Scientist: The target is an Ig-like domain-containing protein from Endopterygota, the insects with complete metamorphosis.

Its sequence is: MFAWASWVPPNIDDSVSSSDVIVREGSNISLRCKATGSPTPTVKWKRDDNTKIAINRHINHAVNEWEGATLDIHKISRLDMGAYLCIASNGVPPSVSKRIKVSVD

The starting design, a 73-residue minibinder, is: MDEVERAESVEELLALFERIARSGSSRVRAAYRWFRKLYEAALKNAQDEEDREEAERFYFGELREILRELLAQ

Backbone model:
Amino acid sequence: MFAWASWVPPNIDDSVSSSDVIVREGSNISLRCKATGSPTPTVKWKRDDNTKIAINRHINHAVNEWEGATLDIHKISRLDMGAYLCIASNGVPPSVSKRIKVSVD
Amino acid sequence: MDEVERAESVEELLALFERIARSGSSRVRAAYRWFRKLYEAALKNAQDEEDREEAERFYFGELREILRELLAQ
């Protein structure tokens, strides 16, 4: 059996992944990014401008990247608005990303 | 001069693989179809030229090794 015979490059399923959102300041939000492929892809989140993701500002919880299909942001601030990337990769090139714009009123 | 060693692109190696598969076992034909589908999916998923170039380098290397092994048997 050939090692590559089960490889499938990553794909992001738009139908179950988040699209651009408009939310009120102070809301808790969840962004989802569903990826398929073989091997099963890992999903990582980062901000498009390479600044930290503020998971929860009240407890100083901010990260450069978040791993997982769901990104939760506690009590979102106007400082958190902007584009977020979810990046799916599984070692079978190319990786793929989806850009999700978060607007905060 | 070995055709595998002269090839300069994934497309050239795929054409060689197809020719080998036409006169090969069912296992070799299946291998060709799997690799062709894999490469087509990779090109479809490439979002820019950097993705395409990365994919082409990766799959050229992998396919060249596969063909070297098949022809060595």
């Amino acid at each position: 059996m050939f090692a590559w015979a089960s490889w499938v490059p990553p794909n992001i399923d738009d139908s179950v992944s988040s699209s651009d959102v408009i939310v009120r300041e102070g809301s808790n939000i969840s962004l989802r990014c569903k990826a398929t492929g073989s091997p099963t892809p890992t999903v990582k989140w980062k901000r498009d401008d390479n600044t930290k993701i503020a998971i929860n500002r009240h407890i100083n919880h901010a990260v450069n990247e978040w791993e997982g299909a769901t990104l939760d942001i506690h009590k979102i601030s106007r400082l958190d608005m902007g584009a977020y990337l979810c990046i799916a990769s599984n070692g079978v090139p190319p990786s793929v990303s989806k850009r999700i714009k978060v607007s905060v009123d | 001069m070995d055709e595998v060693e002269r090839a300069e692109s994934v497309e050239e190696l795929l054409a060689l693989f197809e020719r080998i598969a036409r006169s090969g076992s069912s296992r070799v034909r299946a291998a060709y179809r799997w690799f062709r589908k894999l490469y087509e999916a990779a090109l479809k998923n490439a979002q820019d030229e950097e993705d395409r170039e990365e994919a082409e380098r990766f799959y050229f290397g992998e396919l060249r090794e596969i063909l070297r092994e098949l022809l060595a048997q």

What is the site like?

Colleague: It is largely nonpolar. One stretch of the target presents Phe2, Trp4, Ala5, Trp7 and Pro9, and another runs from Gly91 through Pro93 and Pro94 to a strand holding Val96 and Ser97. The binder meets them with its second and third helices and the connecting loop. All structures and binding outcomes here are computational estimates, and none has been measured.

Scientist: What does methionine in place of Glu62 do in the binder's third helix?

Colleague: It is predicted to be deleterious. Glutamate rests against target Trp7, and although methionine often suits aromatic neighbours, this variant cannot be placed reliably on the target.

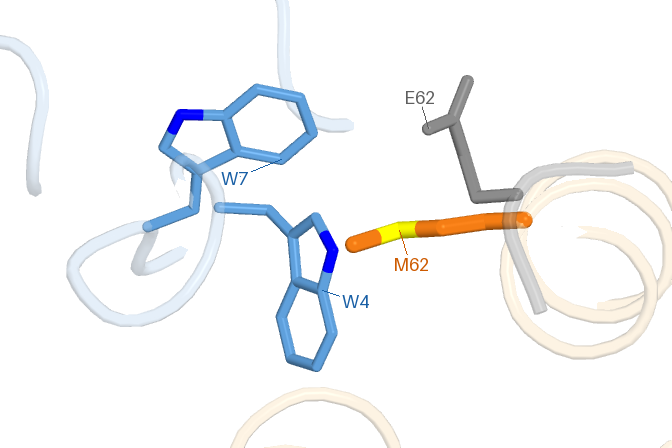
Methionine in place of Glu62 near target Trp4 and Trp7, with the old side chain gray, the new one orange and target residues blue. In every panel, a dashed line is a polar contact in that particular model; the description keeps to bonds found in a majority of the models.

Scientist: And glutamine in place of Trp34, in the second helix?

Colleague: Computed binding goes up, making this the best design so far. Tryptophan lies against target Trp4 and Ala5, whereas glutamine only grazes them. A bulky ring may be unnecessary here, though lighter contact alone does not explain the gain.

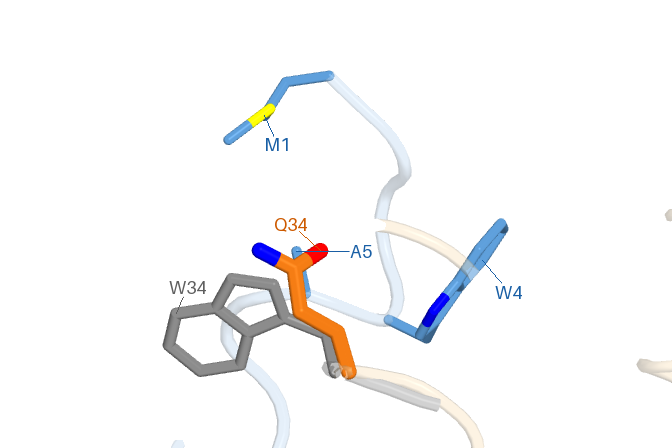
Glutamine in place of Trp34, with target Met1, Trp4 and Ala5.

Scientist: Keeping Gln34, what about alanine in place of Gln47, in the loop?

Colleague: The predicted effect is strongly negative. Glutamine touches target Val96 and hydrogen-bonds to the backbone of Ser97. Alanine's side chain cannot form that bond, and no dependable complex emerges, suggesting that an anchor is lost.

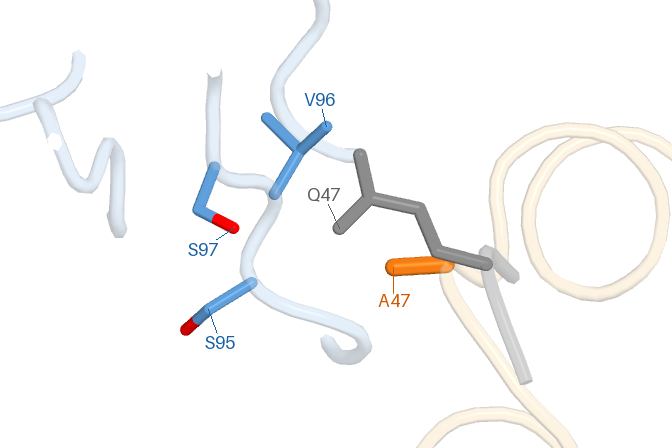
Alanine in place of Gln47, overlaid on the earlier pose beside target Ser95, Val96 and Ser97.

Scientist: The next trial combines glutamine in place of Asn45, in the second helix, with alanine in place of Tyr59 and glutamine in place of Glu62, in the third. What happens?

Colleague: Together they are expected to reduce affinity. Asn45 and Tyr59 hydrogen-bond to the target backbone at Pro10 and Pro93, respectively, and both bonds disappear. Gln45 leans on target Pro93, while Ala59 has no lasting contact. The binder shifts, gaining contacts with target Trp7, Pro93 and Pro94 and losing others with Pro9 and Val96. No single replacement can be blamed.

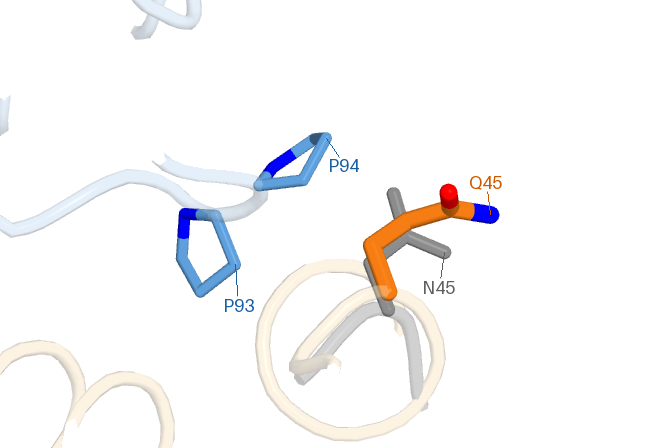
Glutamine in place of Asn45 near target Pro93 and Pro94, with the old binder overlaid on the new pose.

Scientist: How does tyrosine in place of Ala41 fare in the second helix?

Colleague: Computed binding drops sharply. Alanine sits against target Pro9, and with tyrosine the binder's placement becomes uncertain. The ring may be hard to accommodate in this particular design.

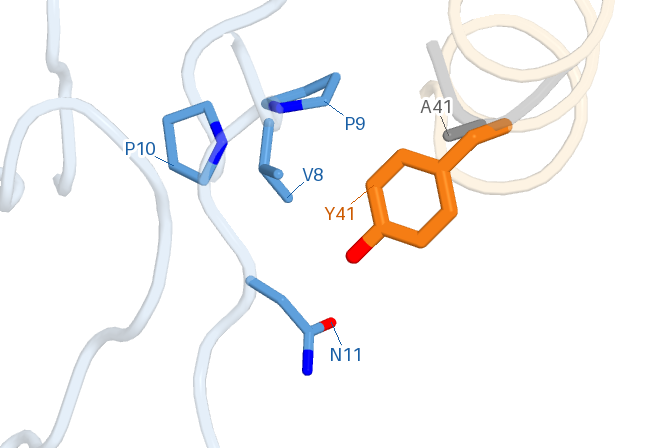
Tyrosine in place of Ala41, overlaid on the earlier pose beside target Val8, Pro9, Pro10 and Asn11.

Scientist: What about glutamate in place of Leu38, in the second helix, plus phenylalanine in place of Glu54 and asparagine in place of Tyr59, in the third?

Colleague: That set is predicted to be highly deleterious. Leu38 covers target Trp7 and Pro9, while Glu54 and Tyr59 meet target Pro93. The variant has no trustworthy bound arrangement. Putting charge into a nonpolar patch and losing tyrosine's hydrogen bond are plausible causes, but the effects cannot be separated.

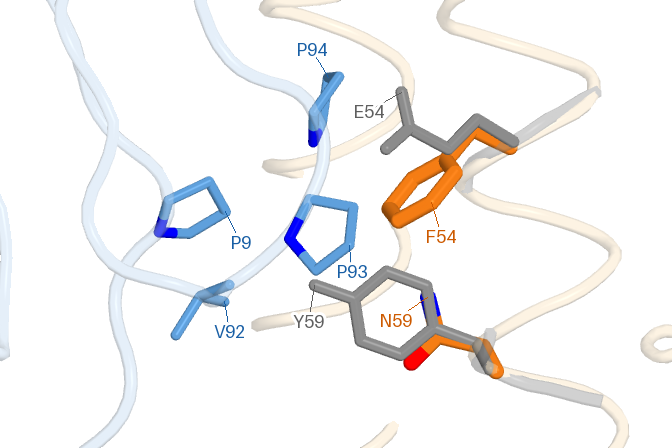
Phenylalanine in place of Glu54 and asparagine in place of Tyr59, overlaid on the earlier pose near target Pro9, Val92, Pro93 and Pro94.

Scientist: And glutamine in place of Glu62 by itself?

Colleague: It is expected to reduce affinity greatly. In the best design so far, Glu62 only brushes target Trp7, yet its neutral counterpart leaves the complex unresolved. Charge may matter, but that faint contact does not explain the loss.

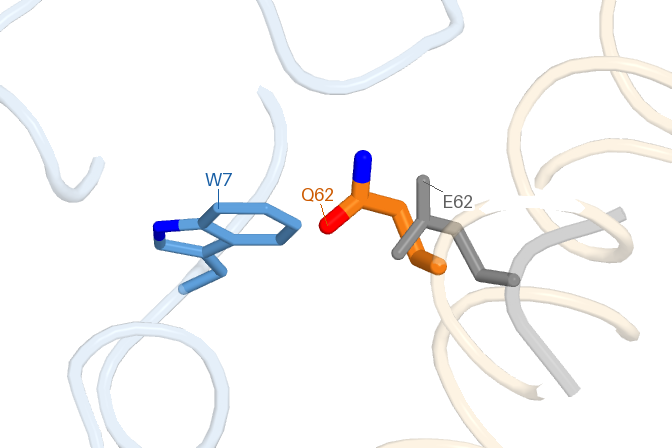
Glutamine in place of Glu62, with target Trp7.

Scientist: What does leucine in place of Phe58 do in the third helix?

Colleague: It has a large negative predicted effect. Phenylalanine bridges target Trp7 and Pro93, joining the two stretches of the site. Leucine gives no reliable placement, perhaps because it lacks the reach and flat face of an aromatic ring.

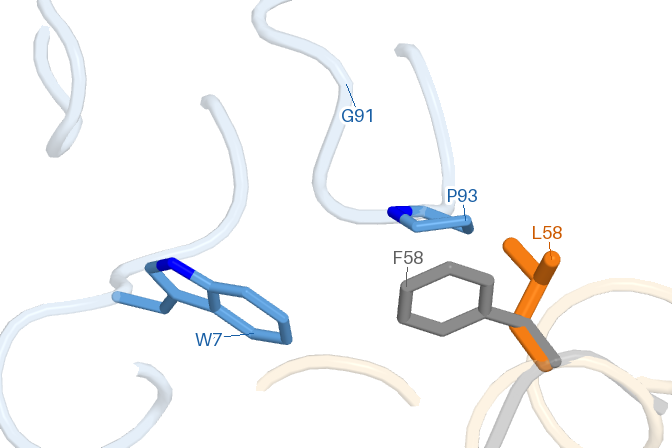
Leucine in place of Phe58, overlaid on the earlier pose beside target Trp7, Gly91 and Pro93.

Scientist: Suppose a trial has valine in place of Ala41, methionine in place of Phe58 and tryptophan in place of Glu62?

Colleague: Computed binding goes down. The binder sits differently, and Val41 loses alanine's contact with target Pro9. Met58 meets target Pro93 and Pro94 instead of bridging Trp7 and Pro93. Trp62 spreads over target Trp7, Val92 and Pro93, well beyond glutamate's light touch, but that broader contact does not rescue the combination.

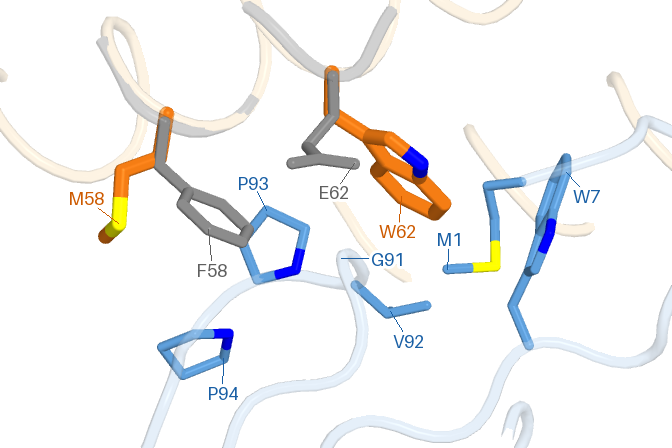
Tryptophan in place of Glu62 and methionine in place of Phe58 near target Trp7, Val92, Pro93 and Pro94, with the old binder overlaid on the new pose.

Scientist: How about aspartate in place of Glu62?

Colleague: This is predicted to be severely deleterious. Glutamate skims target Trp7, while the shorter aspartate yields no convincing complex despite keeping the charge. Taken with methionine and glutamine, this suggests that both length and charge matter.

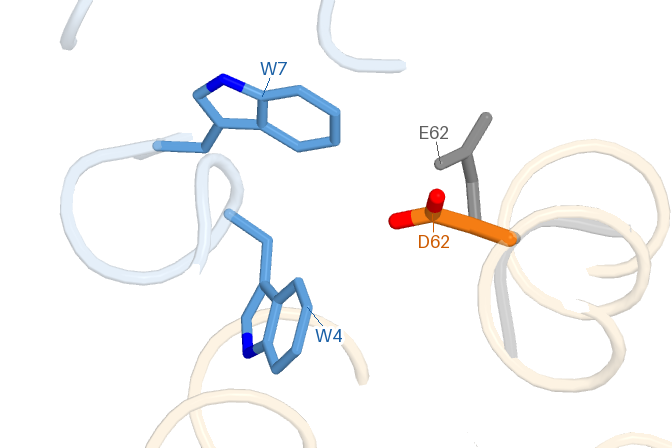
Aspartate in place of Glu62, overlaid on the earlier pose beside target Trp4 and Trp7.

Scientist: And isoleucine in place of Arg27, early in the second helix?

Colleague: Expected affinity falls steeply. Arginine lies against target Phe2, and the isoleucine variant has no well-defined position on the target. Branching close to the backbone might suit this helical site poorly, though the contacts leave the cause open.

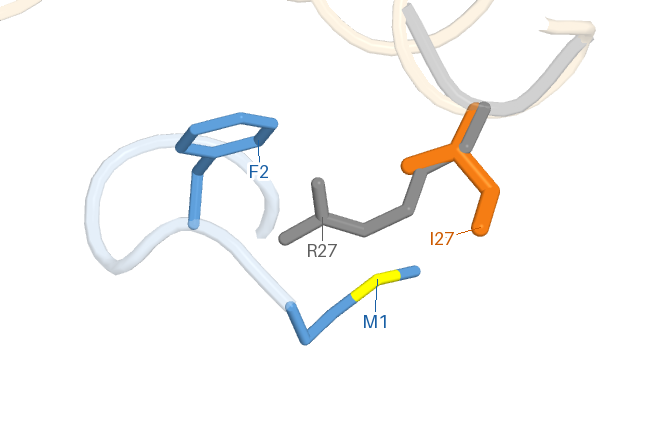
Isoleucine in place of Arg27, overlaid on the earlier pose beside target Met1 and Phe2.

Scientist: What follows from lysine in place of Asp51, in the third helix?

Colleague: That is predicted to be beneficial, so Lys51 joins Gln34 in the best design so far. Lysine keeps aspartate's contact with target Pro94 and adds a hydrogen bond to target Ser95. Its longer chain probably lets it lie along the proline while reaching a polar partner.

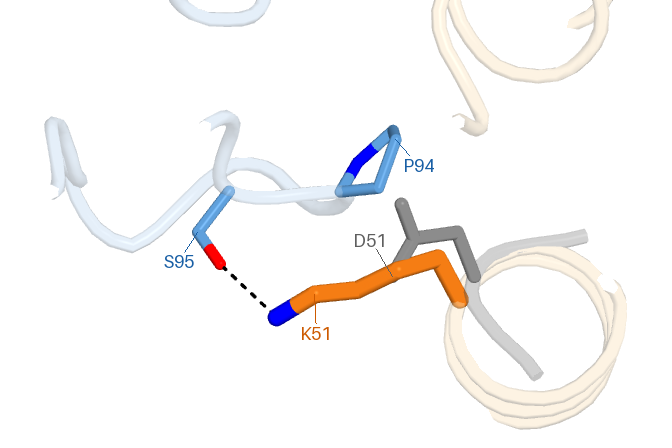
Lysine in place of Asp51, with target Pro94 and Ser95.

Scientist: One helical turn along, what about leucine in place of Ala55?

Colleague: Computed binding goes far down. Alanine lightly touches target Pro93 and Pro94, and with leucine the bound arrangement is uncertain. There may be room for only a small side chain opposite those rigid rings.

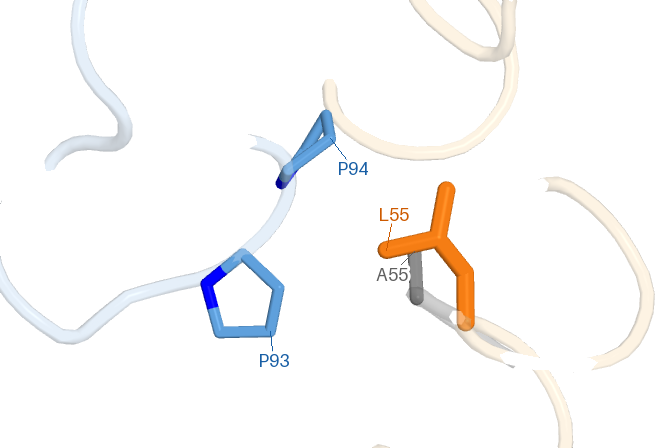
Leucine in place of Ala55, overlaid on the earlier pose beside target Pro93 and Pro94.

Scientist: Consider methionine in place of Gln34, lysine in place of Glu62 and, late in the third helix, glycine in place of Leu70. How do they fare?

Colleague: Their predicted effect is negative. Met34 presses on target Trp4 and Ala5, and Lys62 on target Trp7, where their predecessors make only glancing contact. Gly70 loses leucine's faint touch on target Phe2. The charge reversal or glycine's tendency to loosen helices could contribute, but this trial isolates neither.

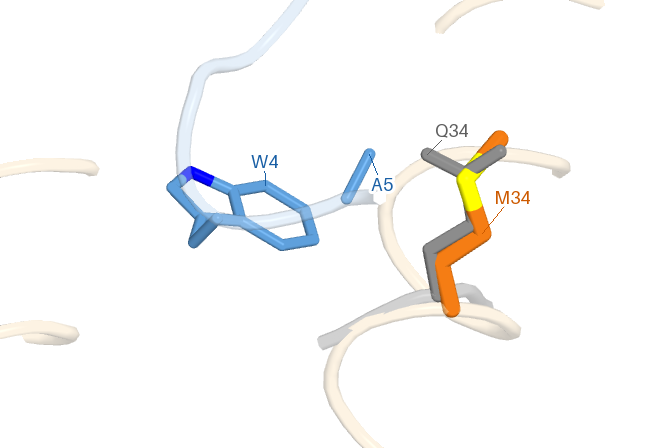
Methionine in place of Gln34, with target Trp4 and Ala5.

Scientist: And tryptophan in place of Phe58?

Colleague: It is predicted to be neutral, so Phe58 stays. Both rings span target Trp7 and Pro93. Alongside the leucine result, this suggests that an aromatic face matters and extra ring size adds little.

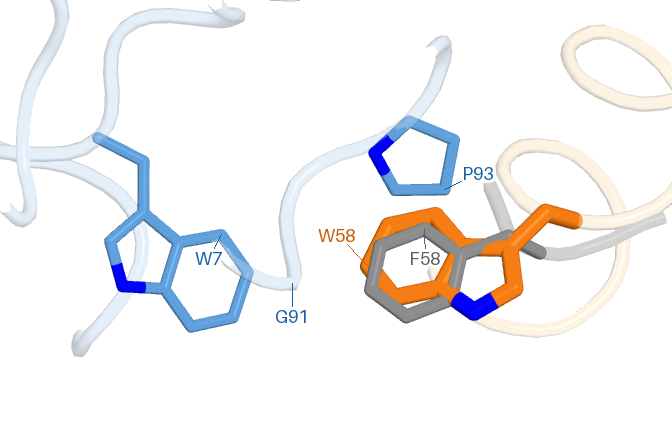
Tryptophan in place of Phe58, with target Trp7, Gly91 and Pro93.

Scientist: What does leucine in place of Ala30 do in the second helix?

Colleague: Computed binding is essentially unchanged, and Ala30 is kept. Neither side chain steadily engages the target. Nearby, binder Arg27 loses its contact with target Phe2, apparently at little cost.

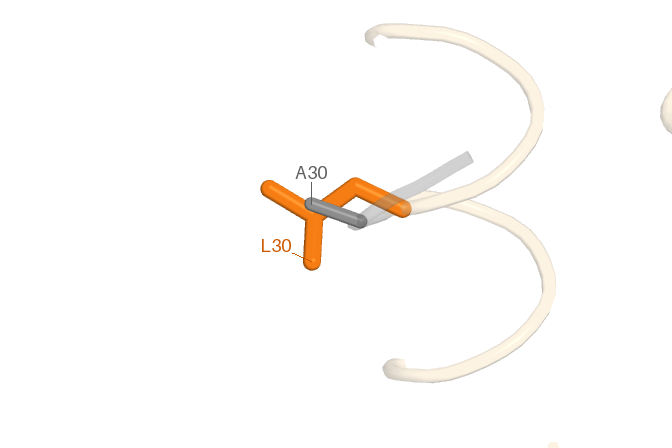
Leucine in place of Ala30, with no target residue near enough to be drawn.

Scientist: What about leucine in place of Arg27, tyrosine in place of Ala41 and, in the third helix, alanine in place of Ile66?

Colleague: The combination is expected to enhance affinity, and all three are kept. Leu27 touches target Phe2 more lightly than arginine does. Tyr41 reaches target Pro9, which Ala41 no longer steadily contacts by this stage. Ile66 meets target Trp4, whereas Ala66 meets both Phe2 and Trp4, and the backbone of binder Ala31 gains a hydrogen bond to that tryptophan.

The smaller residue at 66 may let the target settle differently, but no replacement earns the credit alone. Since Tyr41 by itself sharply lowers computed binding in an earlier design, its value seems to depend on its surroundings.

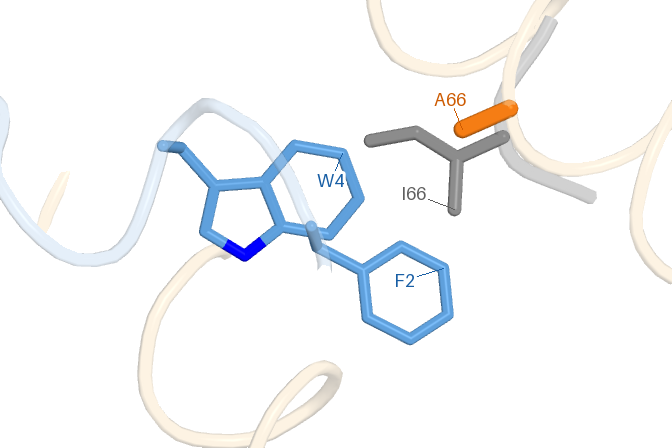
Alanine in place of Ile66, with target Phe2 and Trp4.

Scientist: Which design comes out best overall?

Colleague: That one, with Leu27, Gln34, Tyr41, Lys51 and Ala66. Its predicted binding is far better than the starting design's, and its interface is modelled with confidence.

Its sequence is: MDEVERAESVEELLALFERIARSGSSLVRAAYRQFRKLYEYALKNAQDEEKREEAERFYFGELREALRELLAQ

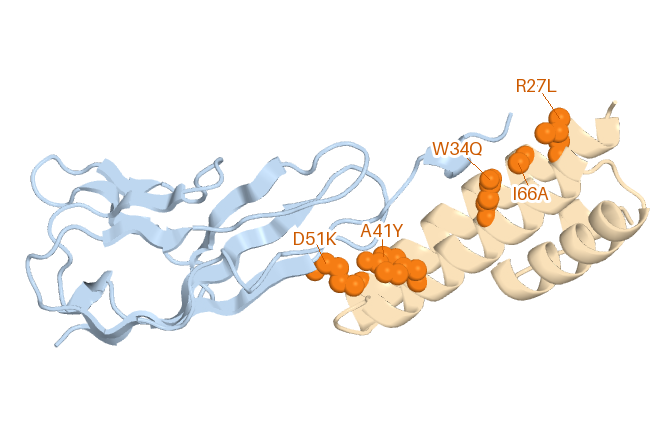
The whole final complex, with the target pale blue, the binder pale orange and side chains that differ from the start as orange spheres.

Scientist: So what does this target want from a binder?

Colleague: The predictions favor a nonpolar surface secured by hydrogen bonds involving backbone atoms. Binder Phe17, Phe35 and Leu38 gather around target Trp4, with Leu38 also covering target Trp7 and Pro9. The binder's small Ala31 and Ala66 accommodate target Phe2 and Trp4. An aromatic residue at binder position 58 bridges target Trp7 and Pro93, while Tyr59 and Gln47 bond to the target backbone at Pro93 and Ser97.

Around that core, they favor glutamine over tryptophan at binder position 34, glutamate at 62, and lysine at 51 against target Pro94, although its bond to target Ser95 is not evident in the final complex. Leu27, Tyr41 and Ala66 are supported only as a set.

They argue against trimming Gln47 to alanine, removing the ring at 58, putting leucine at 55 or isoleucine at 27, and introducing Tyr41 alone. Combinations that replace Leu38 or Tyr59 also lower computed binding, as does every trial that replaces Glu62, however modest its contact looks.